User: My target is a lipocalin family protein from Ulvibacterium sp. Where does my minibinder sit on it?

Target: MKGNLFLFVFFVLLSCQNDSTQRNVPLTANLLHGSWQLIETYISPGGKTDWKPVENGNIFTFDNEGGFARTNTFKNTPNSAGTYDLNNNVLKITYTRDSKEEKENFIVQISENTMTLSPAGPIFCSEPCLYRYKRIN

Starting binder: QDLYERLFNYLGERFPDDPDLFLLRIAIANFQEDGGDPDDLEDAVEEYLEEKKFESGEDMLEAVREFLAQQ

Predicted complex (target, then binder):
Amino acid sequence: MKGNLFLFVFFVLLSCQNDSTQRNVPLTANLLHGSWQLIETYISPGGKTDWKPVENGNIFTFDNEGGFARTNTFKNTPNSAGTYDLNNNVLKITYTRDSKEEKENFIVQISENTMTLSPAGPIFCSEPCLYRYKRIN
Amino acid sequence: QDLYERLFNYLGERFPDDPDLFLLRIAIANFQEDGGDPDDLEDAVEEYLEEKKFESGEDMLEAVREFLAQQ
């Protein structure tokens, strides 16, 4: 019992000390977890424009096990779900549609209650195209 | 602490409301993914910003230079 408790506490302390990744776990990854609703878009035709509000925006959800779900932005368009990876503010999602693997990359800027995405491959915008989400959960 | 994550955060703090920053970040992310040498990053950013001619492009280049000088 004492040896097991000592090993458990020792491993926990070593994990906390040697796993400084708990403190170095990207803050963005911790903030990303939850559900987000699209509320604004910034789609530049060239030059400055305005943020446009979005009514009934889609939902983007990220769990703490690398899973995502995304509701469609158009009626009758299928939702997507699959896996995500976040590294250096680049979000990569992978899912299957019509038996094909699809991949989408985004640059992410995130705070406690706001997430802004910009497509970063395979589709790129030649002018800024930004999708702003509000945390809902 | 990853150099690129720190750079992206620095730029986000300096240019919090500039949509053009997202294009710059994509360019930097592509430079990194293509195996670009970090020693060449400043020159690559300068060339990109000279081509794109963002309104805040000169300020963005200076911010990248300041960040890299602190490393």

Advisor: The site spans target strands carrying Tyr42, Ile107, Gln109 and Leu130, plus loops at Asn88–Asn89 and Phe124–Pro128. The binder's second helix lies across the strands and the latter loop, while its first helix meets the asparagines. Every structure and outcome here is a prediction, with no binding measurement behind it. Each mutant is built from and compared with the baseline, the best design so far.

User: What do the binder edits E5K and P19K do?

Advisor: The calculation strongly disfavors them, and no reliable pose emerges. Binder Glu5 only grazes the target, whereas Pro19 nestles against target Tyr42, Pro128 and Leu130. Lysine's charge may suit that nonpolar patch poorly, though neither edit is isolated.

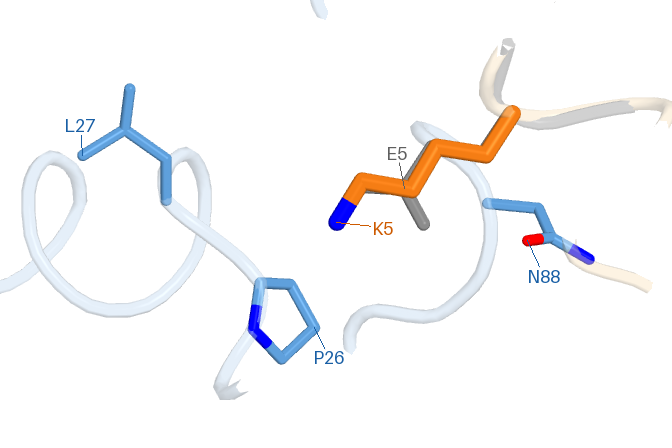
E5K overlaid on the earlier pose, with the old side chain gray, the new one orange, and target Pro26, Leu27 and Asn88 blue. These views use one predicted model apiece and draw its polar contacts as dashes; only those that persist from model to model count as bonds in the text.

User: And R25M with N30V?

Advisor: This mutant comes out ahead in the prediction and becomes the baseline. On the second helix, Met25 loses arginine's hydrogen bond to target Gln109 but rests against it and Ile107. Val30 meets target Phe124, which asparagine hardly reaches. Better nonpolar packing may help, although the pose also shifts.

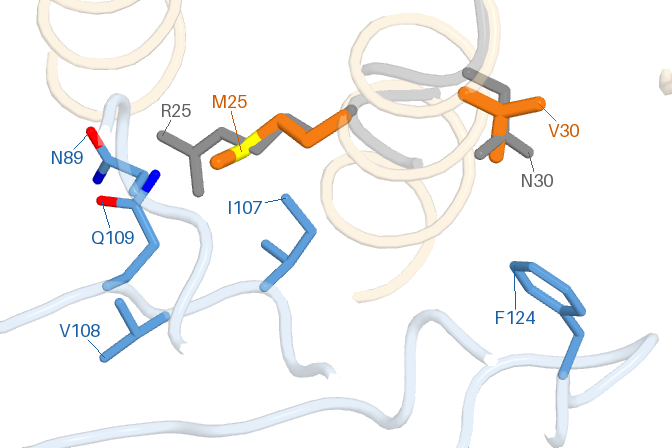
R25M and N30V beside target Ile107, Gln109 and Phe124.

User: What about D2T and P19W?

Advisor: They come out far behind, with no dependable placement. Binder Asp2 ordinarily hydrogen-bonds to target Asn88. Threonine may miss that bond, and tryptophan may overfill proline's niche.

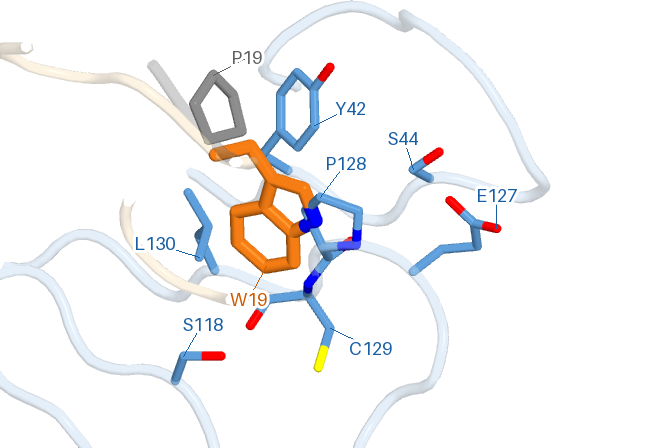
P19W overlaid on the earlier pose, near target Tyr42, Pro128 and Leu130.

User: F8I, F22I, L23R and E33K together?

Advisor: These are heavily disfavored, leaving the pose uncertain. In the baseline, binder Phe22 spans target Ile107, Gln109, Thr116, Ser118 and Leu130, while Glu33 forms a salt bridge with target Lys92. Isoleucine may cover less surface and lysine may repel, but the four effects cannot be separated.

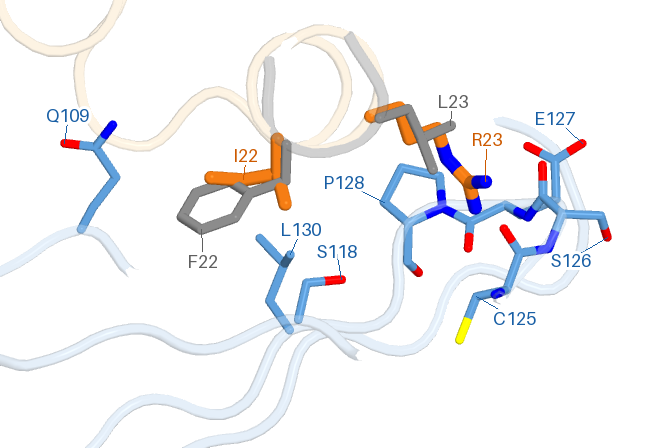
F22I and L23R overlaid on the earlier pose, near target Gln109, Glu127 and Leu130.

User: How do P19Q and F22Y fare?

Advisor: The prediction puts them far behind and settles on no clear pose. Both add polar groups where the binder presses against the strands, perhaps burying them without partners.

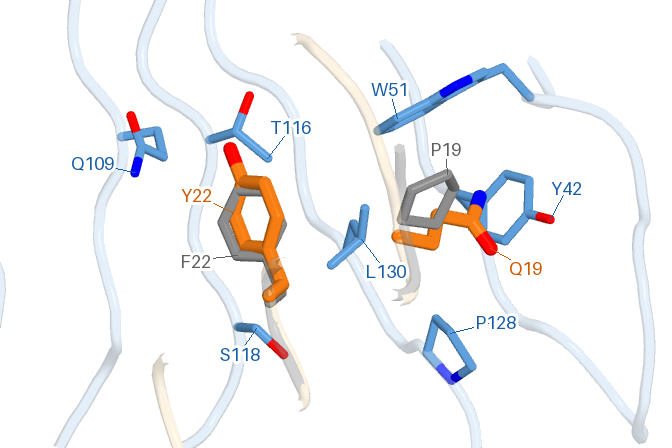
P19Q and F22Y overlaid on the earlier pose, near target Tyr42, Thr116 and Leu130.

User: Y4H with E33I?

Advisor: That pair is strongly disfavored. Binder Tyr4 leans on target Asn88, while histidine keeps no lasting contact. Ile33 merely brushes target Val90 and cannot form the Lys92 salt bridge. Either loss could matter.

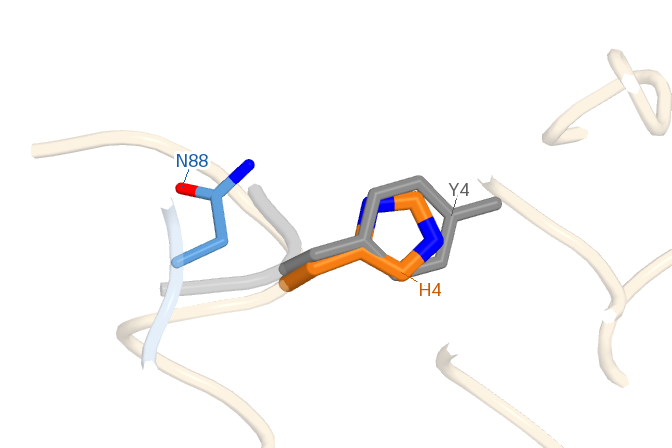
Y4H beside target Asn88.

User: What happens with M25N and I26M?

Advisor: The mutant comes out behind. Asn25 scarcely reaches methionine's target partners, Ile107 and Gln109. Met26 retains target Ala120 and Phe124 but loses Ile107, so uncovering that hydrophobic side chain is a plausible cost.

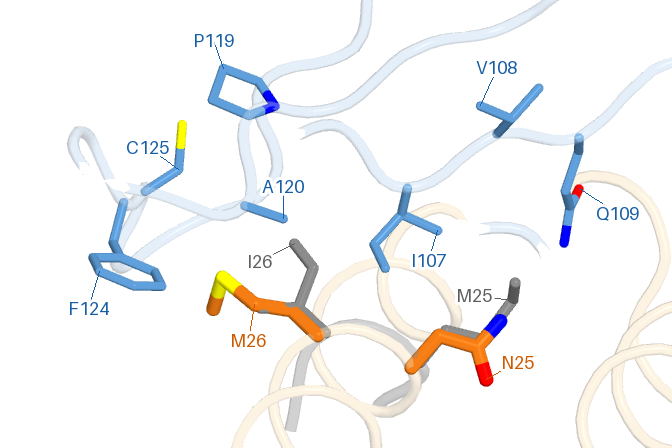
M25N and I26M near target Ile107, Gln109, Ala120 and Phe124.

User: And F22W with L23R?

Advisor: The calculation disfavors them. Tryptophan keeps phenylalanine's partners and adds target Val108 and Leu117. Arg23 trades leucine's packing against target Glu127 for a hydrogen bond to the Ser126 backbone. However, binder Lys52 loses its own bond to that backbone, and Pro19 loses target Leu130, suggesting that the larger residues disturb their neighbors.

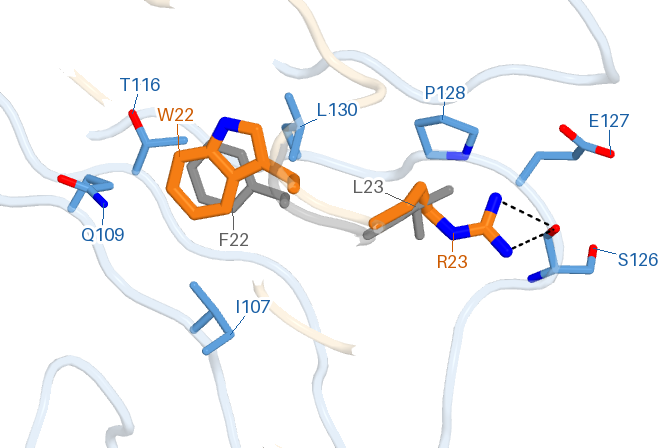
F22W and L23R near target Ile107, Ser126 and Leu130.

User: P19Q and E33R?

Advisor: They fall far behind in the prediction, without a trustworthy pose. Glutamine again replaces the compact proline ring, and arginine would put a positive charge beside target Lys92. Both are plausible liabilities.

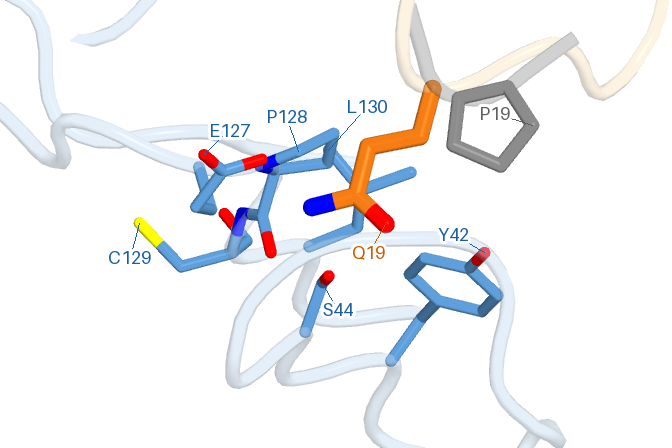
P19Q overlaid on the earlier pose, near target Tyr42, Pro128 and Leu130.

User: What about G12M and I26S?

Advisor: The calculation favors them, so both join the baseline. On the first helix, Met12 reaches target Asn89 and Gln109, where glycine offers little. Ser26 keeps only target Ala120 of isoleucine's partners, and binder Met25 loses target Gln109 as the pose shifts. The new packing or the repositioning may outweigh those losses.

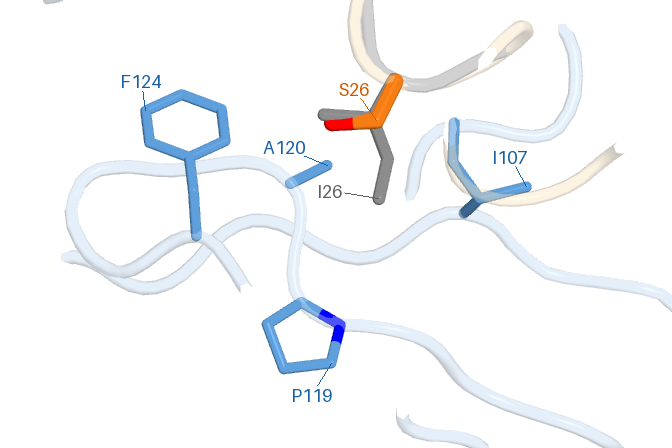
I26S near target Ile107, Ala120 and Phe124, with the old binder overlaid on the new pose.

User: E5K with D34R?

Advisor: This pair comes out behind. Binder Glu5 now rests against target Asn88, which lysine only skims, possibly explaining the drop. Position 34 has no persistent target contact either way.

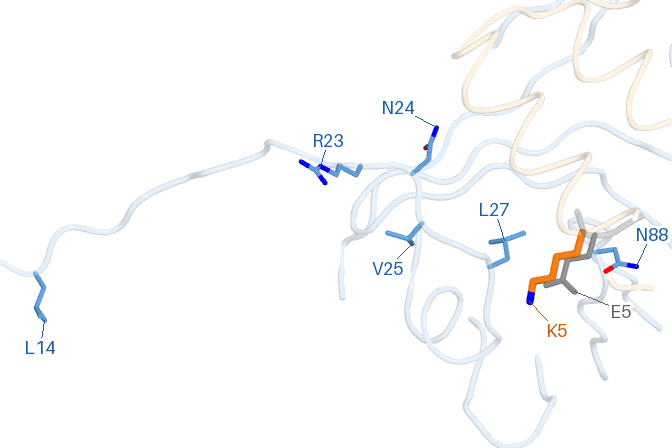
E5K near target Arg23, Val25 and Asn88.

User: E5I, L23Q, Q32M and D34E?

Advisor: They are disfavored by a wide margin, and the pose is unresolved. Binder positions 32 and 34 have little or no contact beforehand. Likelier causes are disrupted packing of Glu5 against target Asn88, or of Leu23 against target Glu127 and Pro128.

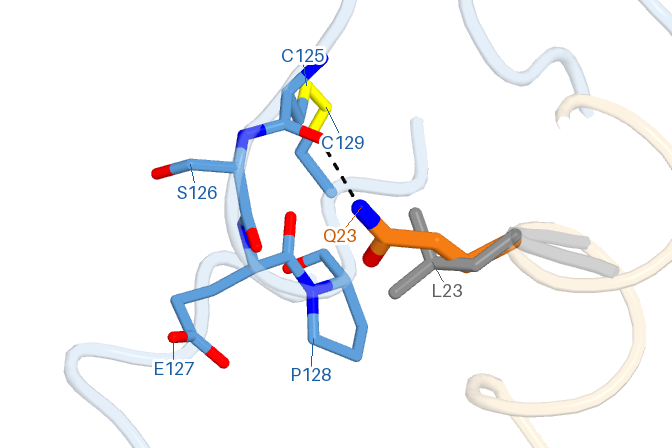
L23Q beside target Cys125, Glu127 and Pro128.

User: How about E5I, M12F, F22E and E33Q?

Advisor: The mutant lands far behind in the prediction and adopts a different pose. Glu22 forms a salt bridge with target Lys52, away from phenylalanine's patch, while Gln33 leaves target Lys92 for partners including Phe106 and Tyr133. Charging a hydrophobic anchor may contribute to the move.

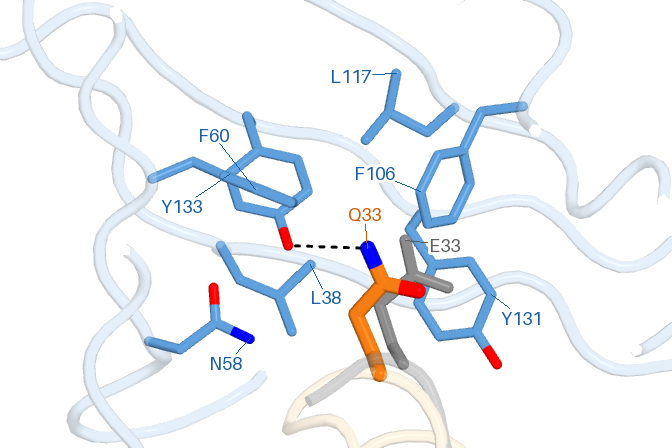
E33Q near target Asn58, Phe106 and Tyr133, with the old binder overlaid on the new pose.

User: E5Q, F8M, M12P and D20E?

Advisor: These come out ahead, and all four enter the baseline. Gln5 and Met8 stay against target Asn88, and Pro12 against target Gln109, while positions 8 and 12 give up target Asn89. Glu20, like aspartate, just grazes target Pro128. The contacts do not explain the gain.

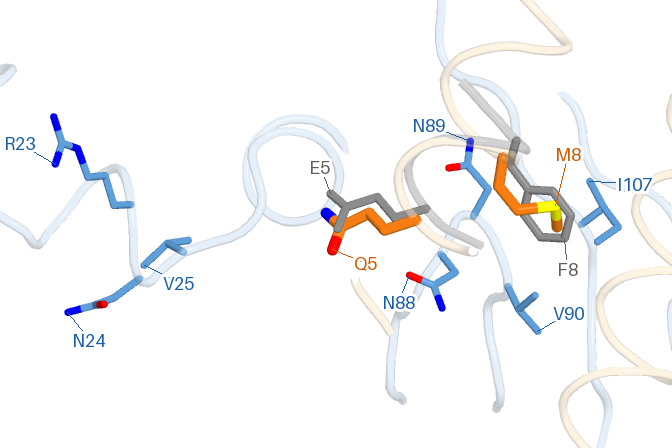
F8M and E5Q near target Asn88, Asn89 and Val90.

User: F22Y with L23Y?

Advisor: The calculation strongly disfavors the pair. Tyr22 keeps phenylalanine's partners, and Tyr23 adds hydrogen bonds to the target backbone at Cys125 and Glu127. Binder Lys52, however, loses its bond to target Ser126. That loss or a poorly accommodated hydroxyl could be responsible.

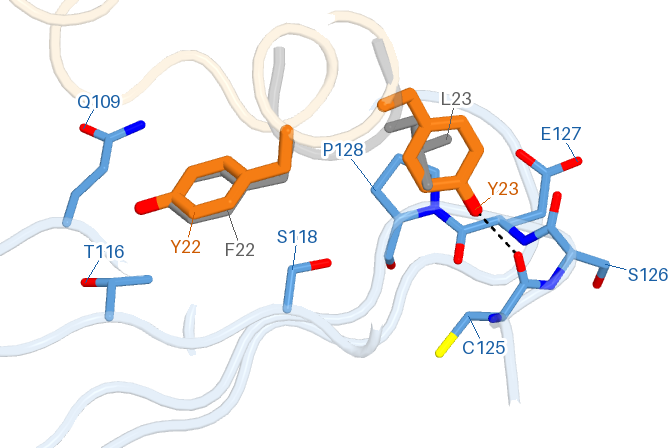
F22Y and L23Y near target Gln109, Cys125, Ser126 and Glu127.

User: And Q5E with S26I?

Advisor: They come out far behind, with no convincing pose. Baseline Gln5 contacts target Asn88, and Ser26 now contacts target Ile107 and Ala120. Both edits restore starting residues, so the intervening changes may have altered what fits there.

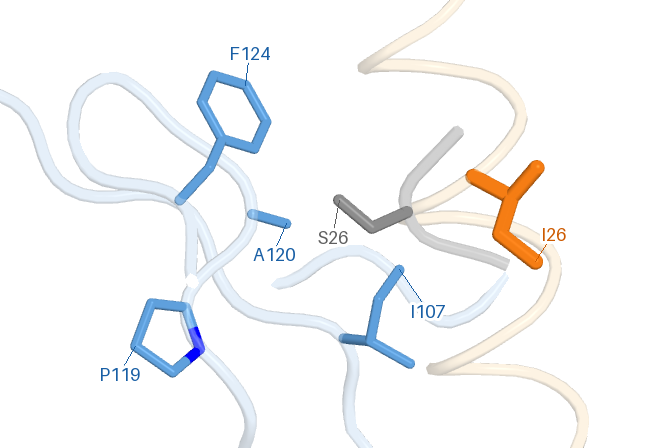
S26I overlaid on the earlier pose, near target Ile107, Ala120 and Phe124.

User: Which design leads overall?

Advisor: The baseline carrying E5Q, F8M, G12P, D20E, R25M, I26S and N30V comes out far ahead of the start, with a confidently predicted interface.

Final binder: QDLYQRLMNYLPERFPDDPELFLLMSAIAVFQEDGGDPDDLEDAVEEYLEEKKFESGEDMLEAVREFLAQQ

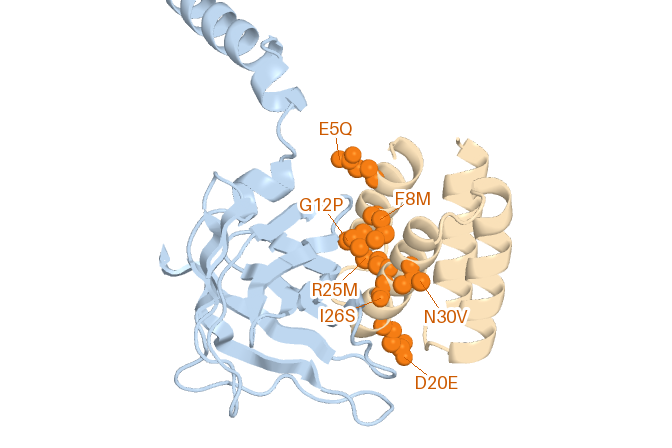
The final complex, with the target pale blue, the binder pale orange and side chains that differ from the start as orange spheres.

User: What does this target want from a binder?

Advisor: The predictions favor a largely nonpolar face on the binder's second helix: compact Pro19 by target Tyr42, aromatic Phe22 across the strands, Leu23 against target Pro128, Met25 on target Ile107 and Val30 on target Phe124. Small Ser26 suits the final arrangement.

Around that core, they favor acidic Glu33 opposite target Lys92, and binder Lys52 donating a hydrogen bond to the target's Ser126 backbone. On the first helix, uncharged Gln5 and Met8 cover target Asn88, and Pro12 meets target Gln109.

They disfavor mutants that replace binder Pro19, Phe22 or Leu23, remove the acid at 33, or put lysine at 5, even when new contacts appear. Because every mutant combines edits, these preferences for individual positions remain inferences.